Mutating a nanobody against Marininema UbiE

The target is the ubiquinone/menaquinone biosynthesis C-methylase UbiE from Marininema, possibly just one domain of it: MQLFNDHKALRNYMERRGRDDNPNKVLEGPVMSQLIGAVEGLDILDLGCGDAGVGRKMIQQGCRSYTGLEGAPRMAEKAREGLAGTRGQLVETDITEWDYPEDQFDLVISSLVFHYIEEMPQLLKKVYRTLKPGGRLIFSVEHPIVTSCFKGYGTEISQRHEDWRVDDYFYTGERVKHWLGNDVRIFHHTVEEWFLMVQKANFTVDSLRESCPEKRHFSSEKEYRRRMRVPLFLFLKGKK

The starting nanobody (VHH) is: EVQLVESGGGLVQAGGSLRLSCVASGITLGFLGTAWYRQPPGNERDWVATIYDGLTNYADSVKGRFTVSRDNAKNTLYLQMNSLEPEDTATYYCWDEADRIWGQGTLVTVSS

Residues are numbered sequentially along each chain, with no antibody numbering scheme. All structures here are computed, so read every effect on binding as a prediction rather than a measurement.

The site is a mix of helices, loops and strands. The binder's CDR1 puts F31 against the target's P23, N24, V26, L27 and R227, and L32 against its E142 and F233. The binder's W47, T50 and Y52 lie along the target's W179 to G181 stretch, while CDR3 reaches target residues V146, I157, W164, R226 and R227. Every mutation is in the binder and is made on the template, meaning the best design so far.

Should F31H be adopted, the target is predicted to be held more weakly. The phenylalanine in CDR1 rests on a largely nonpolar patch that includes the target's P23, V26 and L27. Histidine keeps a ring but is smaller and more polar, so it probably suits that patch less well. The variant has no reliable pose from which to read new contacts.

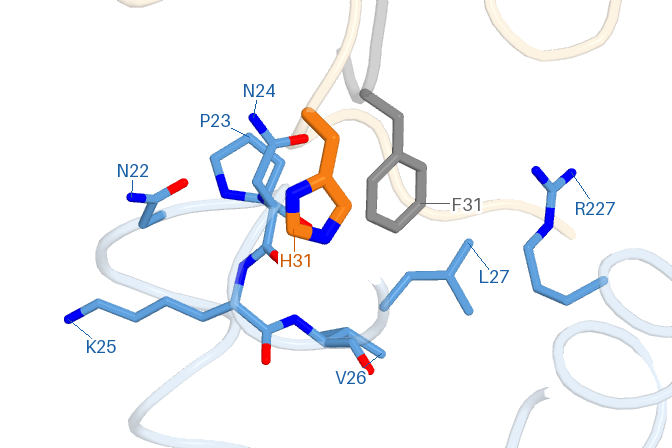
F31H laid onto the template's pose near target P23, V26, L27 and R227, with the old side chain gray, the new one orange and target residues blue. Here and below, any dashes link polar atoms that lie close in one sampled model; some don't hold up in repeat predictions, and the text doesn't count them.

G30D classifies as strongly affinity-reducing in the prediction. G30, also in CDR1, only grazes the target's P23, and the aspartate variant cannot be placed with confidence. Glycine needs little room and allows unusual backbone angles, and either property could matter here.

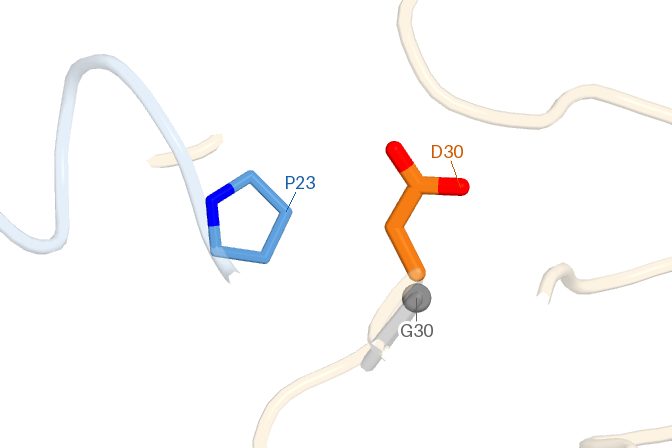
G30D overlaid on the template's pose, beside target P23.

What G30L does, basically, is cut predicted binding sharply. A leucine might seem a natural partner for the target's P23, but the model finds no convincing pose. Since an uncharged side chain also fares badly, the charge of aspartate is unlikely to be the whole explanation.

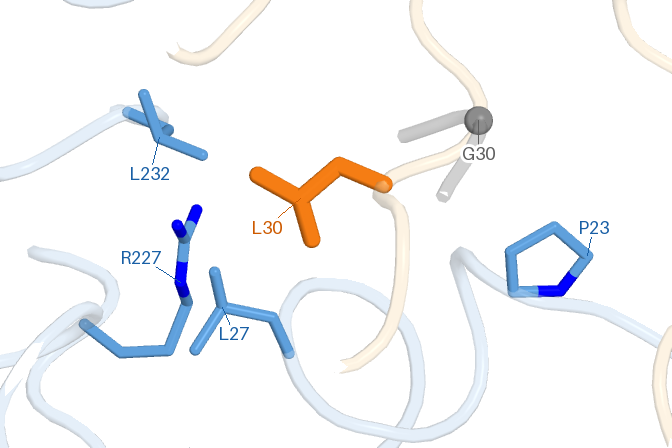
G30L overlaid on the template's pose, with target P23, L27, R227 and L232.

Against the template, the W95D variant loses heavily on predicted affinity. W95 sits at the base of CDR3 and packs against the target's I157. Aspartate replaces a broad aromatic surface with a small charge, which presumably gives up that hydrophobic contact, though the resulting pose is too uncertain to say.

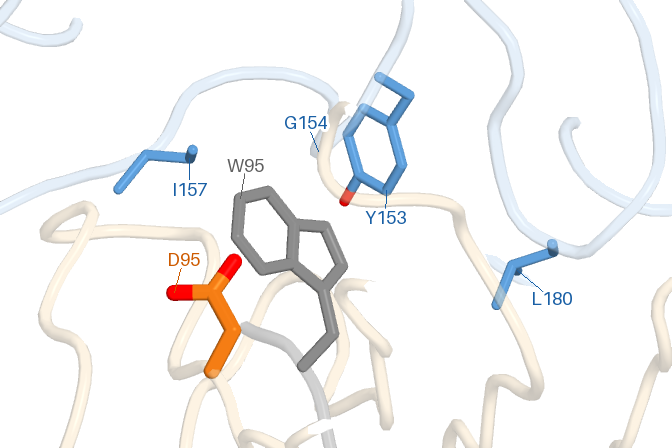
W95D with target Y153, G154, I157 and L180.

With L32F in place, expect the target to be held more weakly. The CDR1 leucine lies against the target's strand residues E142 and F233. Phenylalanine is still hydrophobic, but it is larger and flatter and may not fit the same space. No dependable pose emerges to check this.

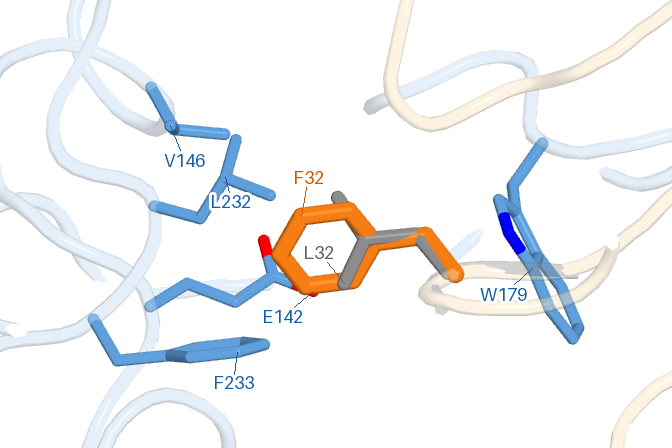
L32F superimposed on the template's pose, among target E142, V146, W179, L232 and F233.

The computed classification for G30V is strongly affinity-reducing. The glycine's light touch on the target's P23 gives way to a complex that cannot be modelled confidently. Valine branches right next to the backbone, so it would be awkward in either a tight space or a glycine-dependent turn.

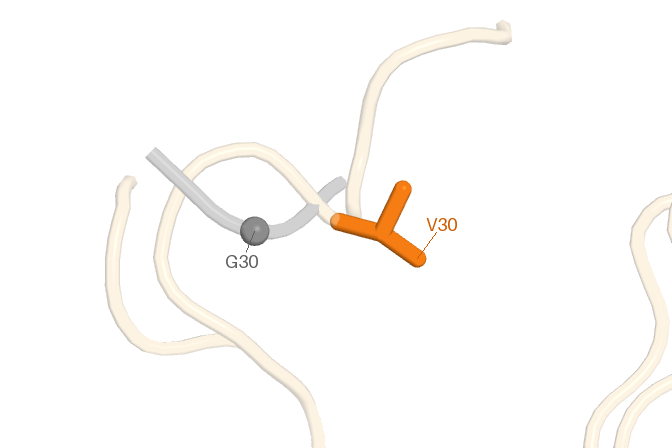
G30V, with no target residue close enough to be drawn.

L32G, basically, reduces predicted binding. It removes the side chain that meets the target's E142 and F233, and the binder's placement becomes uncertain. Taken with L32F, this suggests the position needs filling by something of about leucine's size and shape.

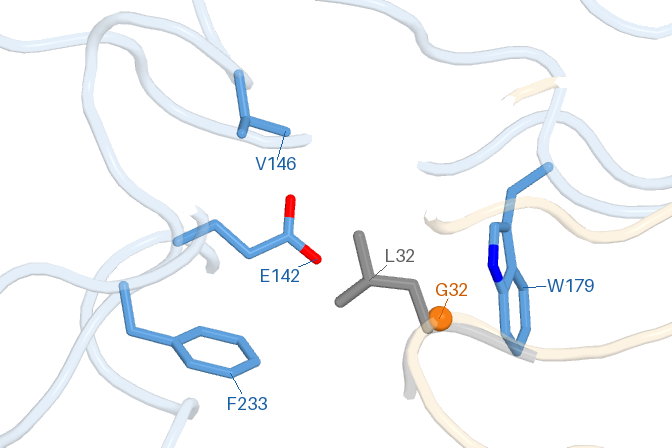
L32G superimposed on the template's pose, near target E142, V146, W179 and F233.

Set against the template, R100Q wins by a wide margin on predicted affinity. In CDR3, the arginine donates a hydrogen bond to the backbone of the target's V146 and packs on its W164. Glutamine gives up that bond, keeps W164 and adds the target's Y153. The whole pose shifts too: the binder's T28 gains a backbone hydrogen bond to target E223, and its L32 picks up target V146 and L232. A shorter, neutral side chain plausibly lets the binder settle better, so the benefit may be spread across the interface. R100Q goes into the template.

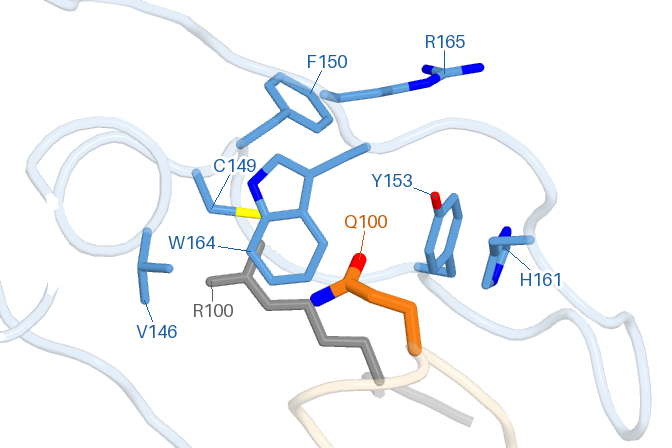
R100Q with target residues including V146, Y153 and W164.

Should D53N be adopted, the model has the target held more tightly. The CDR2 aspartate hydrogen bonds to the target's N22, whereas the asparagine merely brushes its L112, and the binder's W47 loses its packing on target H178. These contacts do not explain the gain, although a neutral amide may be cheaper to bury than a carboxylate. D53N is carried forward.

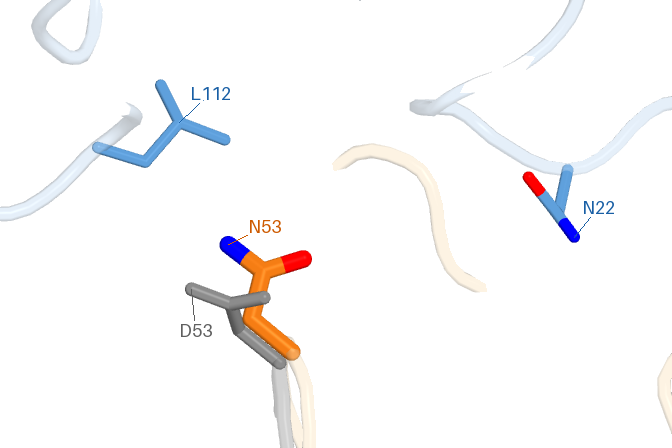
D53N with target N22 and L112.

G33A comes out as affinity-enhancing in the prediction. The CDR1 glycine just reaches the target's W179, and alanine lightly touches both W179 and L180. More happens elsewhere, as the binder's N53 gains a hydrogen bond to target N24, its N72 gains one to the backbone of target D21, and its W95 packs on W179. The added methyl may fill a small gap or steady the loop. G33A joins R100Q and D53N in the template.

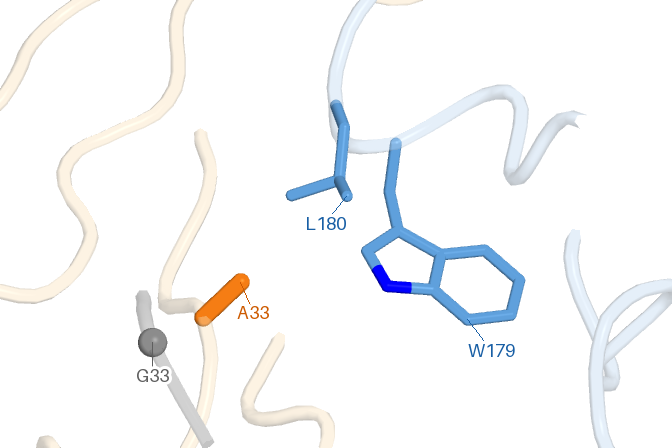
G33A with target W179 and L180.

What L29A does is greatly reduce predicted binding. L29 makes only marginal contact with the target's P23, yet the alanine variant has no trustworthy pose. So small a contact hardly accounts for so large a loss. The leucine may instead support the shape of CDR1, and with it the positions of F31 and L32.

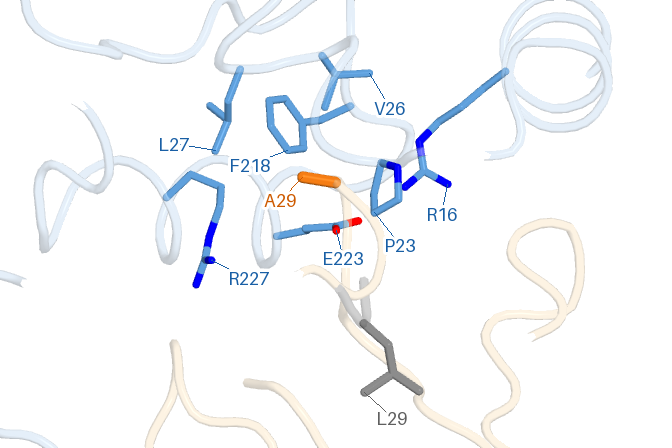
L29A laid onto the template's pose, with target residues including P23, V26, L27 and R227.

Compared with the template, D99Q loses badly on predicted affinity. This CDR3 aspartate forms salt bridges with the target's R226 and R227 and also packs on R226. Glutamine manages only a hydrogen bond to R227. Further off, the binder's L55 leaves target M75 and its N72 leaves target D21. The likely lesson is that two adjacent arginines want a negative partner, and a neutral amide is a poor substitute.

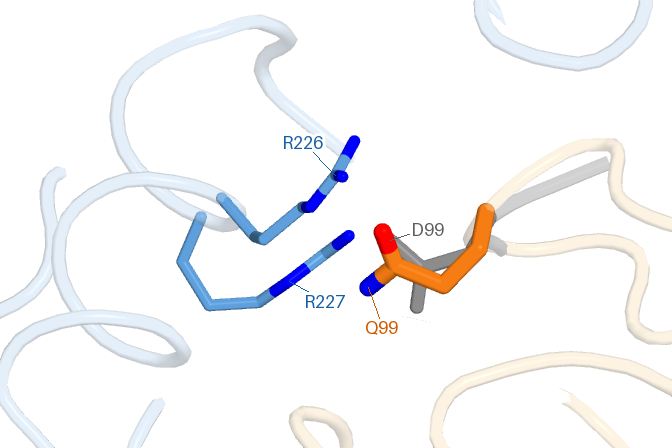
D99Q with target R226 and R227.

Adopt A98L and the target is predicted to be held much more weakly. The CDR3 alanine skims the target's W164, R227 and L232, while leucine packs against R227, V230 and L232. The binder's L32 gains target W164, and its Y52 and N57 gain target L180. However, L32 comes off target E142 and F233, and the binder's Y37 comes off target W179. The extra bulk seems to buy local contact at the cost of displacing better-placed residues.

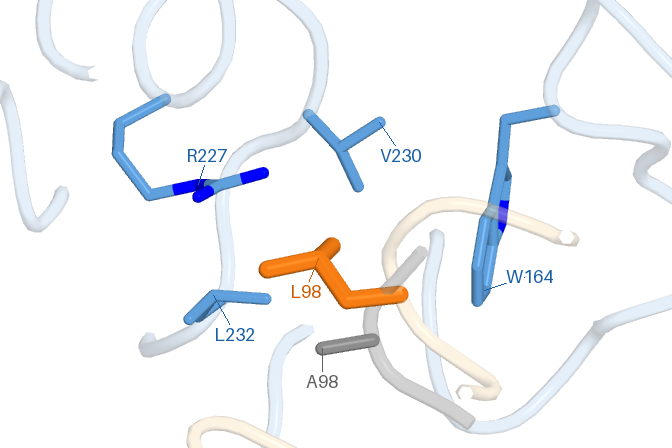
A98L with target W164, R227, V230 and L232.

L32E is classed as strongly affinity-reducing by the model. In this template the leucine packs on the target's E142, V146 and F233, and with glutamate there is no credible pose. The mutation would put a negative charge beside E142 and against two nonpolar side chains, which fits the idea that this spot wants a medium-sized hydrophobe.

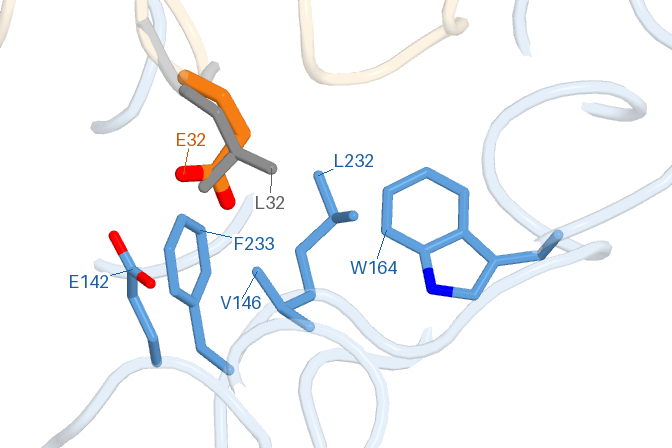
L32E laid onto the template's pose, among target E142, V146, W164, L232 and F233.

The basic effect of I101S is to reduce predicted binding. The CDR3 isoleucine packs against the target's R160, whereas serine makes only faint contact with its R226. The binder's Y52 trades packing on target E142 for L180, and its N53 loses the hydrogen bond to target N24. Arginine has a long nonpolar stem, which isoleucine probably covers better than a small polar residue can.

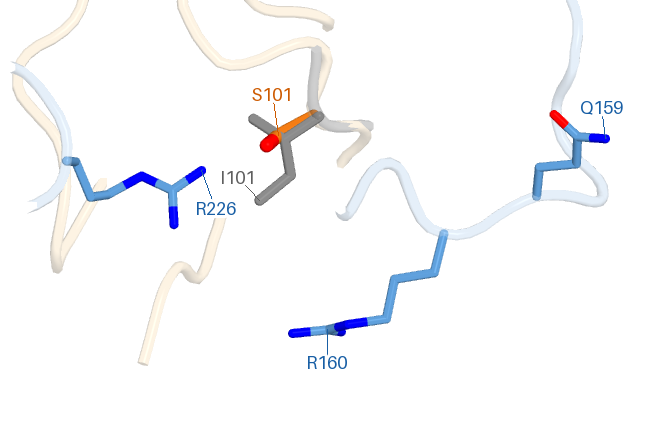
I101S with target Q159, R160 and R226.

Against the template, the G30A variant falls far behind on predicted affinity. Glycine grazes the target's P23 and N24, and alanine packs properly on P23. Meanwhile the binder's Y52 loses its packing on target E142, N53 its bond to target N24, and L55 its contact with target M75. Even a methyl appears enough to unseat neighbouring CDR2, consistent with the other substitutions at this glycine.

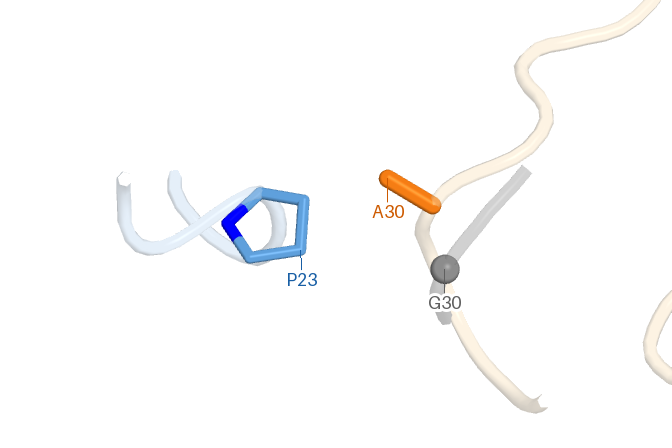
G30A with target P23.

Should A98P be adopted, the expected result is a weaker hold on the target. Alanine's light contacts with the target's W164, R227 and L232 become packing on L232 alone. The binder's Y52 gains a hydrogen bond and packing with target Y116, plus packing on target L180. But its N53 and N57 lose their hydrogen bonds to target N24 and D183, and its L55 loses target M75. As with leucine, a larger residue here seems to disturb the rest of the interface, and proline also constrains the backbone.

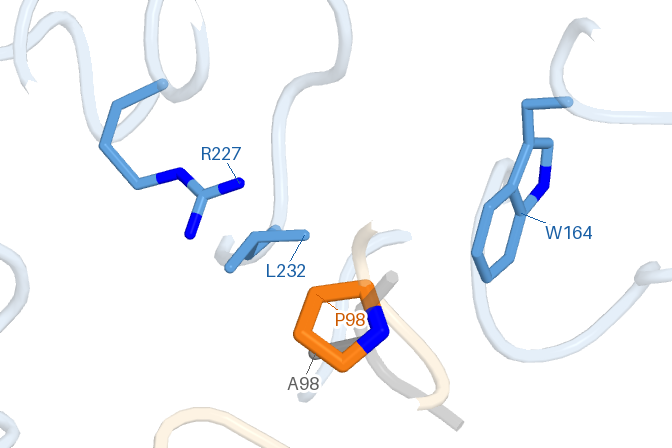
A98P with target W164, R227 and L232.

The best design overall carries R100Q, D53N and G33A. It is predicted to bind far better than the starting nanobody, and its interface is modelled with confidence.

Its sequence is: EVQLVESGGGLVQAGGSLRLSCVASGITLGFLATAWYRQPPGNERDWVATIYNGLTNYADSVKGRFTVSRDNAKNTLYLQMNSLEPEDTATYYCWDEADQIWGQGTLVTVSS

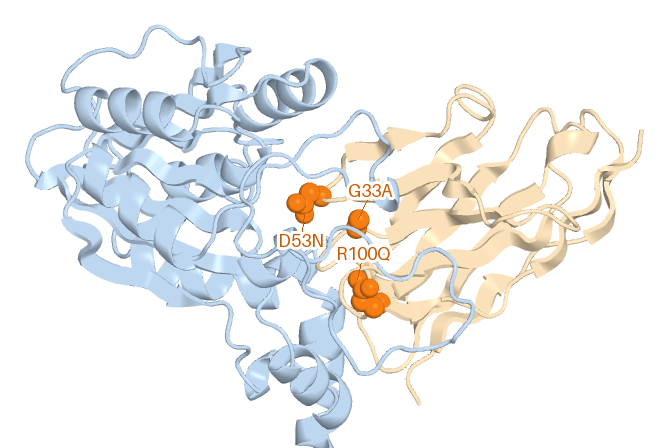
The final complex, with the target pale blue, the binder pale orange and the side chains that differ from the start as orange spheres.

For this target, the predictions favor a CDR1 with well-fitted hydrophobic side chains. That means phenylalanine at binder position 31 against the target's P23, V26 and L27, and leucine at 32 against its E142, V146 and F233. Leucine at 29 and glycine at 30 appear to matter despite making little contact, while 33 does better with alanine than glycine.

In CDR3 they favor tryptophan at 95, which ends up on the target's Y153 and W179, a small alanine at 98, and an acidic residue at 99 facing the target's R226 and R227. Position 100 prefers neutral glutamine to arginine beside the target's Y153 and W164, and 101 prefers isoleucine to serine against its R160. In CDR2, asparagine is favored over aspartate at 53, where it finally hydrogen bonds to the target's N24. The binder's Y37, W47, T50 and E97 also gather around the target's W179, but no variant tests them.

The predictions argue against any side chain at binder position 30, extra bulk at 32 or 98, trimming 29, 32 or 101, polar or charged replacements at 31, 32 or 95, and losing the charge at 99. Be wary, too, of judging a mutation by its own contacts, since closer packing at one residue can come with losses across the rest of the modelled interface.